An aspartate on a helix, with a second in the adjoining loop, marks an acidic patch on the enamine deaminase RidA from Actinomycetes, our target. The binder is a nanobody, numbered straight along its chain rather than by an antibody scheme. Every structure and binding effect here is a model prediction, and experiments could tell a different story.

The target: MLVAKINERLSDIPGVAPGFGYAHAVTTSNGLAFVSGQIAVDADGNLVGANDLAAQTRQALTNLQNVLHALGADWTDLVKLTWFVTDTSGLQDLRDVRDEFLRPALGDQPNPASSLVQVAGLFRPEFLVEVEAVVAVGESGR

The starting nanobody: QVQLVESGGGLVQAEGSLRLSCLVSGDTVSGRRVGWYRQAPGKQREFVARIDSDDNIYYADSVRGRFTISKDNSKKTLYLQMGSLQPEDTAVYYCRLVSEKIYWGQGTQVTVSS

Here is the predicted structure of the unmutated complex.
């Protein structure tokens, strides 16, 4: 039995606040990268979009985009998005912002797999959304 | 070593055409996700076109109908036929191959004059 190897752990991502105690992305020999959940902090670690789901979603996706770029990847390489939200009542705002990022980049490509779940809370109460991703960064061995 | 070498860039008048080529050495284009990206000055790199590992083809909305991606597996070459070029198509064009990791070419400059 072969065990998947860890290729890289990416912690310092241009434009993204450093992760304390975690890498922003980990790549594996199976051709997948696992991207840590992104929240609404700017490069200096400051909250963006207090009480504003759309603004927070935009910042989280901006952070995710920067992680994808550091992997040599982009939105067309997404396998799956997982969304964690604290309130599902305003999700159209989240979807509208998601489409601002994904629609121009994907062209006629099918959408990635997606899950969205409501949670009791995120890292701190002011965070409304967190998004993590699985990204294709290479072909699997055959 | 896997290497990607783009060629075919240059200066062209608006409404003109260019054909870009990307020679892949050290791997294959057959069964690989291969594609073209571009980066204009002061902008982020953006997707243009690709052929997936199952040979399905995808285009960015901005180029659909004007650009055609193709490949020649025996020559290990990826192509981008660019027609109806406009000044906003001016960019460095990069070839991309997904193998055990993502590989990029050095880029070839395309400049469309009005």
């Amino acid at each position: 039995m072969l065990v998947a190897k860890i290729n890289e752990r990416l912690s310092d991502i241009p434009g993204v606040a450093p992760g304390f105690g975690y890498a922003h992305a980990v790549t594996t020999s199976n051709g997948l990268a696992f991207v840590s959940g992104q929240i609404a902090v700017d490069a200096d670690g400051n909250l963006v979009g207090a009480n504003d789901l759309a603004a927070q979603t935009r910042q989280a996706l901006t952070n995710l985009q920067n992680v994808l770029h550091a992997l040599g990847a982009d939105w067309t390489d997404l396998v799956k998005l997982t969304w964690f939200v604290t309130d599902t009542s305003g999700l159209q705002d989240l979807r509208d912002v998601r489409d601002e990022f994904l629609r121009p980049a994907l062209g006629d490509q099918p959408n990635p797999a997606s899950s969205l779940v409501q949670v009791a809370g995120l890292f701190r109460p002011e965070f409304l959304v967190e998004v993590e991703a699985v990204v294709a960064v290479g072909e699997s061995g055959r | 070593q896997v290497q990607l070498v783009e060629s075919g860039g240059g200066l062209v008048q608006a409404e003109g055409s260019l054909r870009l080529s990307c020679l892949v050495s050290g791997d294959t284009v057959s069964g690989r996700r291969v594609g073209w990206y571009r980066q204009a000055p002061g902008k982020q790199r953006e997707f243009v076109a690709r052929i997936d590992s199952d040979d399905n083809i995808y285009y960015a909305d901005s180029v659909r109908g004007r650009f055609t991606i193709s490949k020649d597996n025996s020559k290990k070459t990826l192509y981008l036929q660019m027609g109806s070029l406009q000044p906003e198509d001016t960019a460095v064009y990069y070839c991309r191959l997904v193998s055990e990791k993502i590989y990029w070419g050095q880029g070839t400059q395309v400049t469309v004059s009005s």

This starting design is our first incumbent, and it has no reliable placement on the target.

Round 1 tries G31P/R33K/S99G/I102Y and is predicted to bind more weakly. Proline should stiffen CDR1, while glycine loosens CDR3 and tyrosine adds bulk there. Neither design docks convincingly, so contacts cannot explain the loss.

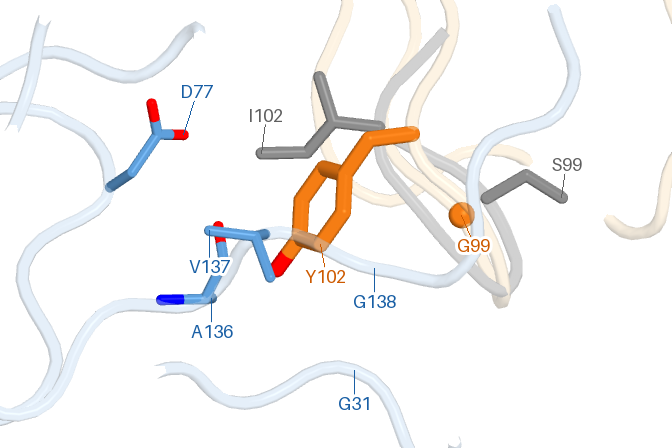
I102Y and S99G near target G31, D77 and V137, with the old binder laid onto the new pose, old side chains gray, new ones orange and target residues blue. Only one of the repeated predictions is pictured each time, with dashes for its possible hydrogen bonds; some don't hold up in repeat predictions, and the text doesn't count them.

With G31S/R32K/R50S/I102V in round 2, computed binding goes down. CDR1 changes mildly, CDR2 loses a positive charge and a CDR3 side chain shrinks, but the placement remains uncertain.

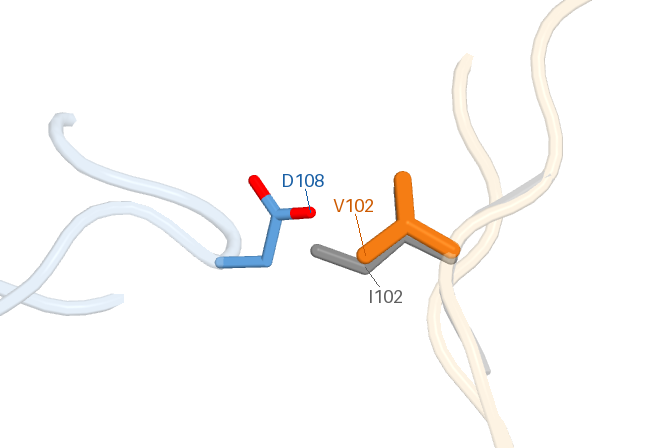
I102V and target D108, with the old binder laid onto the new pose.

Round 3, Y58V/K101R, is expected to hurt. It removes an aromatic ring from CDR2 and exchanges one basic residue for another in CDR3, leaving no dependable interface to inspect.

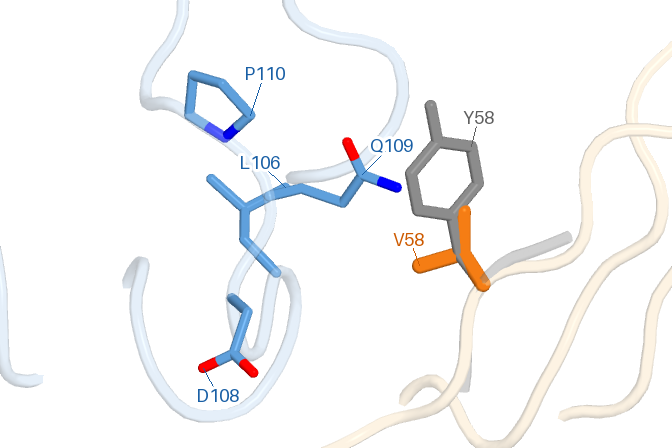
Y58V with target L106, D108, Q109 and P110.

E100S/I102A, in round 4, is expected to make a weaker binder. Trimming an acid and a branched hydrophobe from CDR3 does not settle the nanobody onto the target.

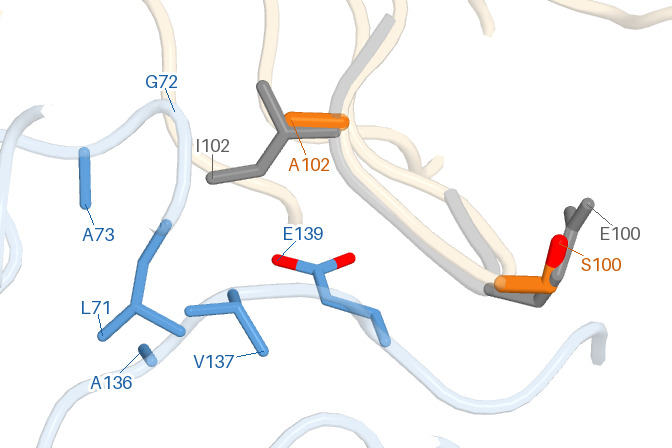
I102A and E100S with target G72, A73, V137 and E139.

Round 5 brings D54K/I102F, and computed binding falls. A charge reverses in CDR2 and a ring enters CDR3, but without a trustworthy pose neither can be singled out.

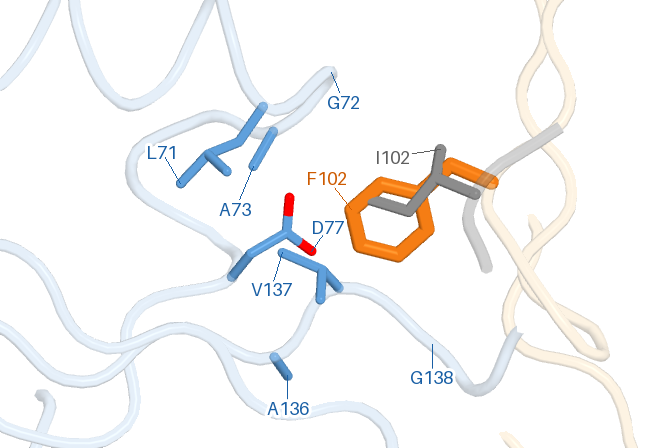
I102F with target G72, A73, D77 and V137.

In round 6, R33M/S99Y is predicted to bind more weakly. CDR1 gives up a positive charge and CDR3 gains a large aromatic, with the docking still unresolved.

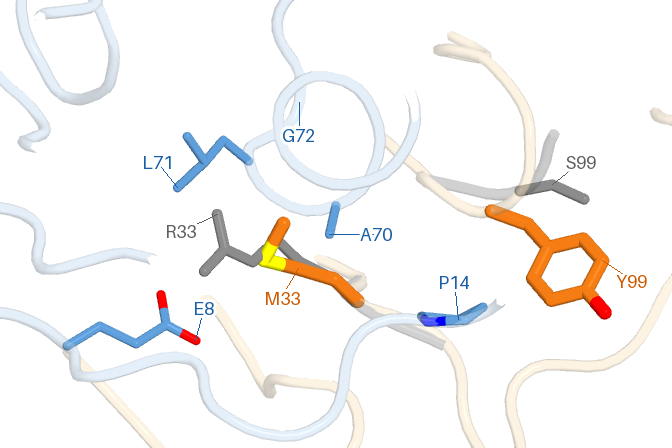
R33M and S99Y with target E8, P14 and L71, the old binder laid onto the new pose.

Round 7's R33L/S53G/Y58W/S99T is expected to hurt. All three CDRs change, including another loss of charge at 33, and no credible contacts emerge. The starting design remains the incumbent.

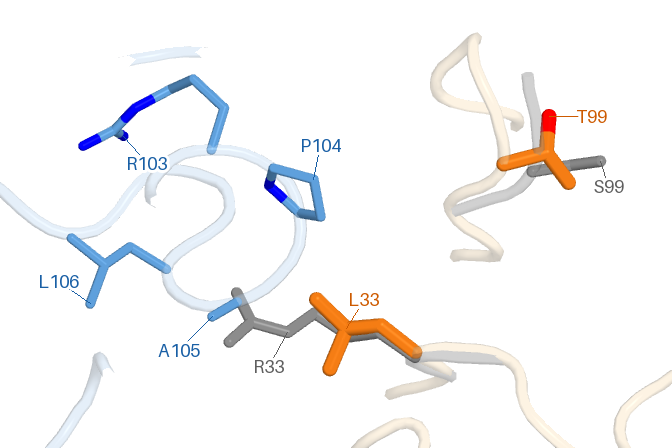
R33L and S99T with target R103 through L106, the old binder laid onto the new pose.

Round 8 tries R96K/K101R and is predicted to bind more tightly, becoming the incumbent. Now there is a pose we can read. In CDR3, K96 forms salt bridges with target D74 and D77, while R101 only grazes target V137 and G138. Lysine's compact charged tip may fit the aspartate pair better than arginine's broad guanidinium. That makes K96 the likelier contributor, though the swaps are not tested apart.

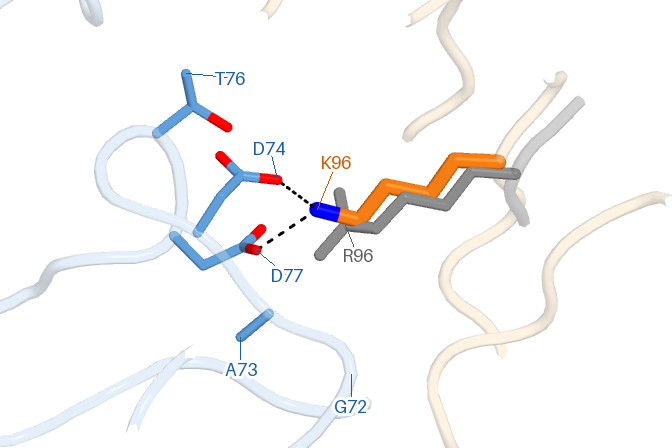
R96K with target D74, T76 and D77.

With R50T/Y58N in round 9, computed binding goes down sharply. In the incumbent's CDR2, R50 hydrogen-bonds to the backbone of target T76 and both bonds to and lies against target Q109, while Y58 rests on the target loop at D108, Q109 and P110. The variant has no reliable pose, perhaps because the smaller polar side chains cover too little of that loop.

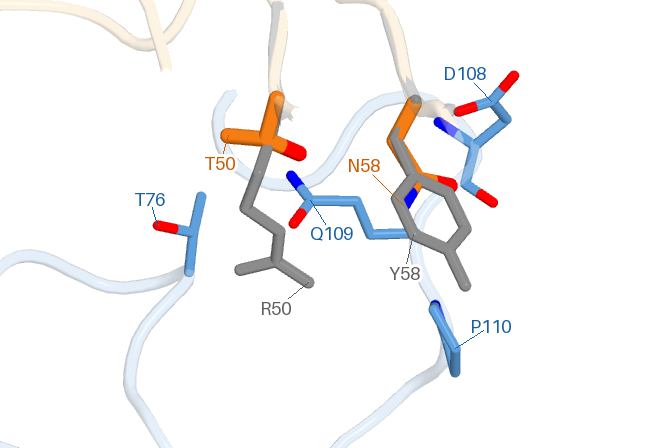
Y58N and R50T with target T76, D108, Q109 and P110, the variant laid onto the earlier pose.

Round 10, R32K/E100S, is expected to give a much weaker binder. Beforehand, R32 in CDR1 merely brushes target R142, and E100 in CDR3 skims target V137, G138 and E139. Afterward the docking is uncertain, a larger effect than such light contacts explain.

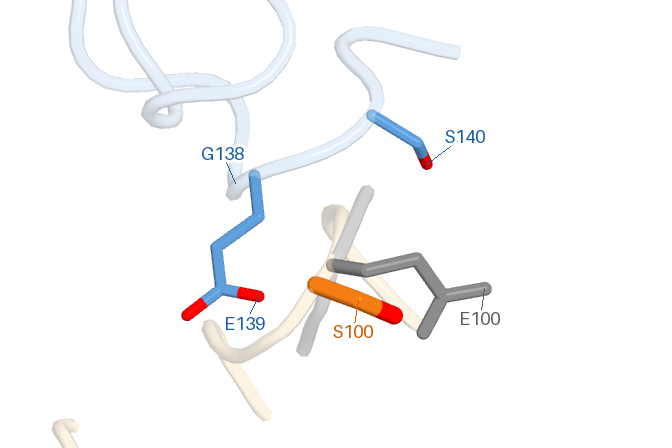
E100S with target G138, E139 and S140.

In round 11, R50L/S99A is predicted to bind far more tightly and takes over as incumbent. L50 gives up the arginine's hydrogen bonds but still leans on target Q109. In CDR3, A99 keeps serine's main-chain hydrogen bond to the backbone of target E139. In the framework, F47 gains contact with target A105, and Q44 leaves target H69.

Leucine may cover the glutamine without the cost of burying a charge, and it offers more nonpolar surface than the threonine of round 9. Still, A99 could share the credit.

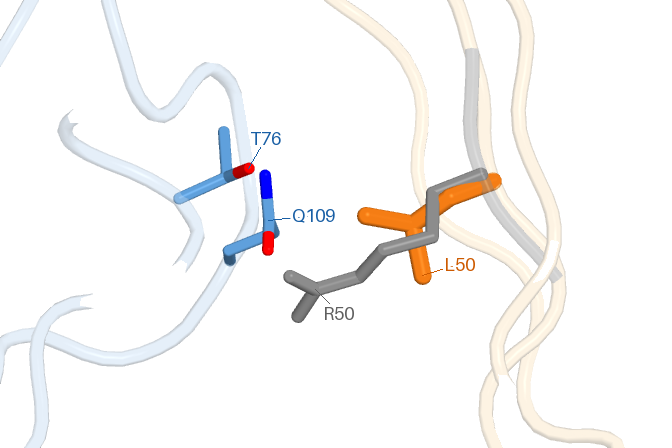
R50L with target T76 and Q109.

Round 12's R32L/I102L is expected to hurt badly. The binder's R32 only skirts target E139, S140 and G141, but its I102 nestles against target G72, A73 and V137 and pairs backbone to backbone with that valine. The variant cannot be placed with confidence. Isoleucine's beta branching may favor this strand-like pairing, although the change at 32 could also matter.

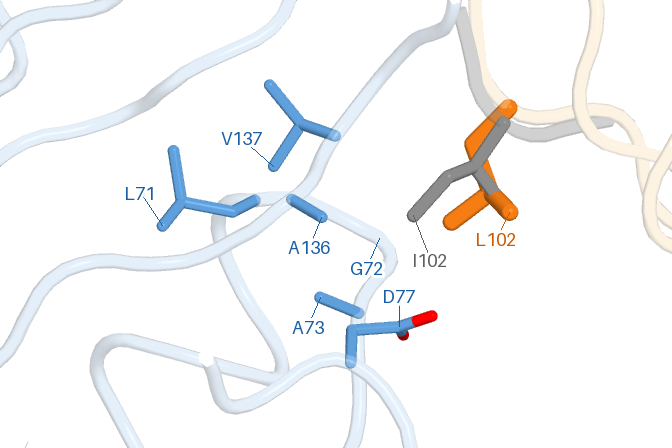
I102L with target G72, A73 and V137, the variant laid onto the earlier pose.

R101K/I102A, in round 13, is predicted to bind far more weakly. The incumbent's R101 has only glancing contact with target V137 and G138, so suspicion falls on the alanine. It is probably too small to fill isoleucine's space against target G72, A73 and V137, and no clear pose survives.

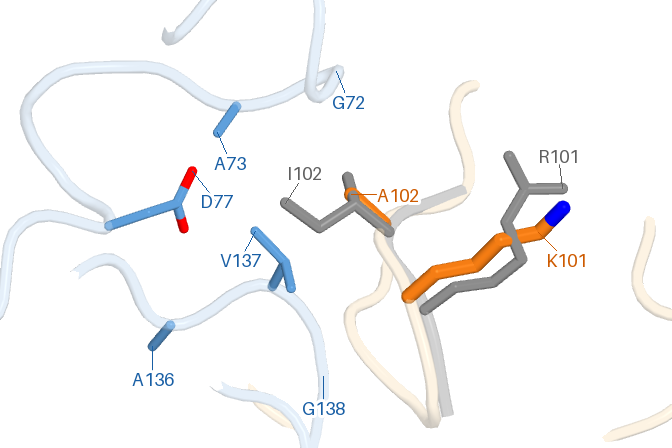
I102A and R101K with target G72, A73, V137 and G138, the variant laid onto the earlier pose.

Round 14 brings R33K/Y59N/A99S/R101K, and computed binding goes up, making this the incumbent. In CDR1, R33 has salt bridges to target D77 and E139 and a hydrogen bond to the target's A136 backbone. K33 keeps the D77 bridge, drops the others and bonds to the backbone of target T76, perhaps focusing its charge on the helix.

In CDR2, N59 preserves tyrosine's main-chain bonds to target D108. Binder positions 99 and 101 return to their starting residues with contacts unchanged. The visible difference is at 33, but the gain belongs to the four swaps together.

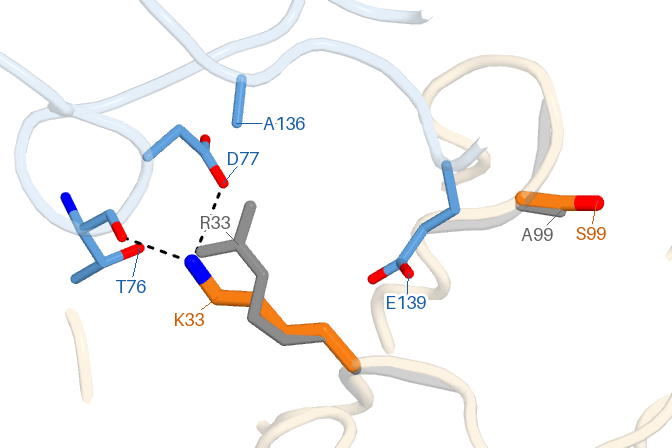
R33K and A99S with target T76, D77, A136 and E139.

Round 15, G31S/R32K/L50R/I102A, is expected to make a far weaker binder. The incumbent's G31 and R32 sit at the fringe near target E139, whereas its L50 presses on target Q109 and its I102 on target G72, A73 and V137. Disturbing both hydrophobic contacts could explain why the variant has no settled placement.

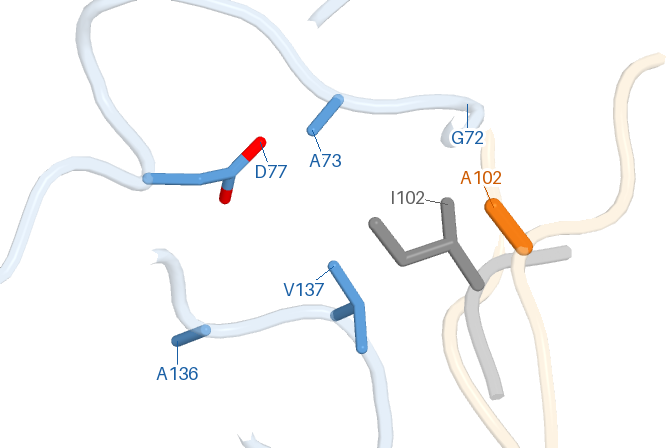
I102A with target G72, A73, A136 and V137.

With R32A/K33R in round 16, computed binding drops steeply. The swaps replace R32, which just reaches target E139, and K33, which holds target T76 and D77, and the pose becomes unreliable. Earlier incumbents dock with arginine at 33, so it is not simply too large. Losing R32 may matter more than its contacts suggest.

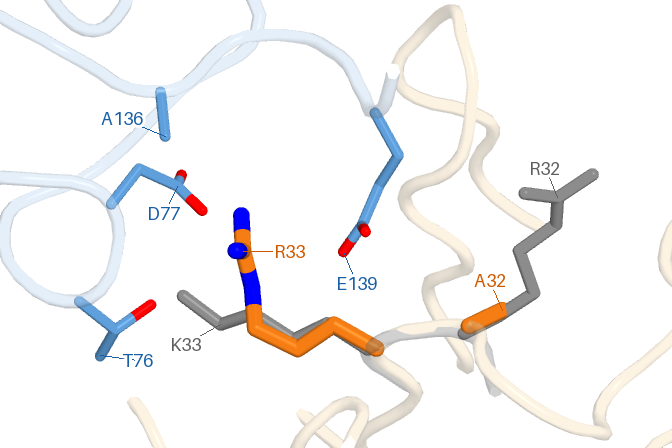
K33R and R32A with target T76, D77 and E139, the variant laid onto the earlier pose.

Round 17 tries S53F/D54T/Y58S/I102K and is predicted to bind much more weakly. In CDR2, S53 hardly meets target E139 and D54 has no lasting partner. The likelier causes are removing the Y58 ring from target D108, Q109 and P110, and putting a charge where I102 meets target G72, A73 and V137. There is no dependable new pose to check this against.

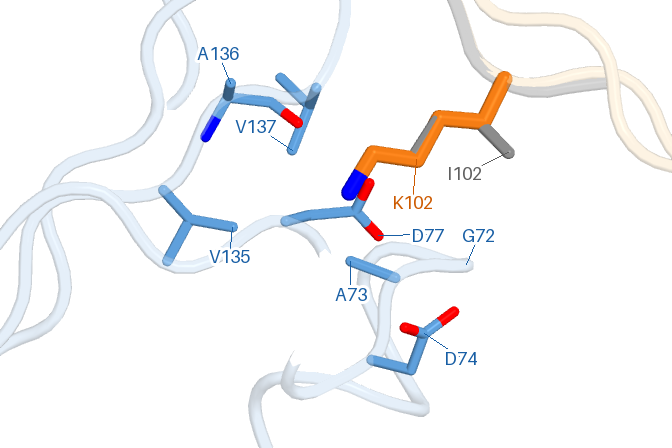
I102K with target G72, A73, D74 and V137, the variant laid onto the earlier pose.

In round 18, L50R/N59Y is expected to hurt greatly. The incumbent's L50 lies against target Q109 and its N59 holds target D108 through the main chain, while the variant's docking is unclear. This agrees with the apparent preference for leucine in round 11. However, the round 8 design docks with both R50 and Y59, so their effect probably depends on the surrounding residues.

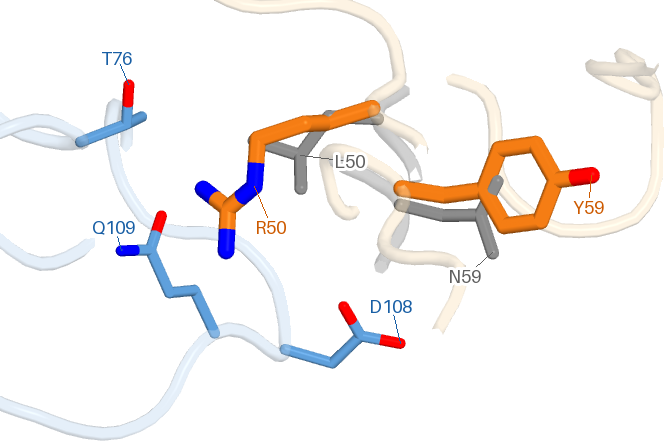
N59Y and L50R with target T76, D108 and Q109, the variant laid onto the earlier pose.

The best design overall is the round 14 incumbent: QVQLVESGGGLVQAEGSLRLSCLVSGDTVSGRKVGWYRQAPGKQREFVALIDSDDNIYNADSVRGRFTISKDNSKKTLYLQMGSLQPEDTAVYYCKLVSEKIYWGQGTQVTVSS

It differs from the start by R33K/R50L/Y59N/R96K and is predicted to bind far more tightly, though its modelled interface carries only moderate confidence.

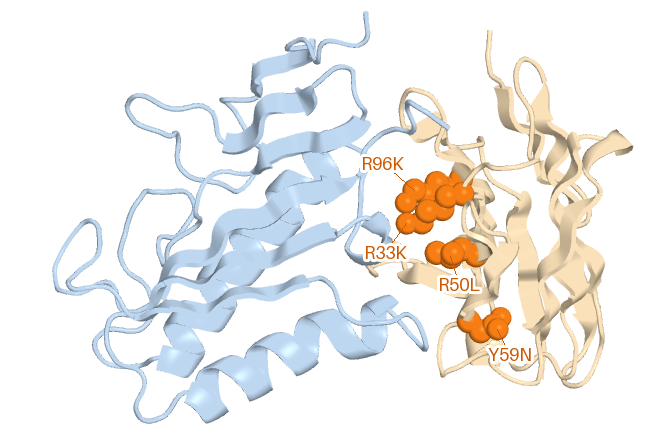
The whole final complex, with the target pale blue, the binder pale orange and side chains that differ from the start as orange spheres.

For this target, the predictions favor positive charge at the aspartate pair, with snug packing on either side. That means lysine at binder position 96 for target D74 and D77, and lysine at 33 for target D77 and the T76 backbone. On one flank, they favor leucine at 50 and tyrosine at 58 against the target's D108 to P110 loop. On the other, they favor isoleucine at 102 against target G72, A73 and V137, with the binder's V98 on target G138. Binder positions 59 and 99 bond through their backbones and keep those bonds with more than one side chain.

The framework contributes too: Y37 meets target D74 and T76, F47 covers target T76, L106 and Q109, R64 pairs with target D108, and W104 bonds to the target's G72 backbone.

The changes to avoid are replacing the binder's I102 or Y58, restoring arginine at 50, and altering R32 despite its faint contacts. Each appears only alongside other swaps, so these are trends in the predictions rather than isolated effects.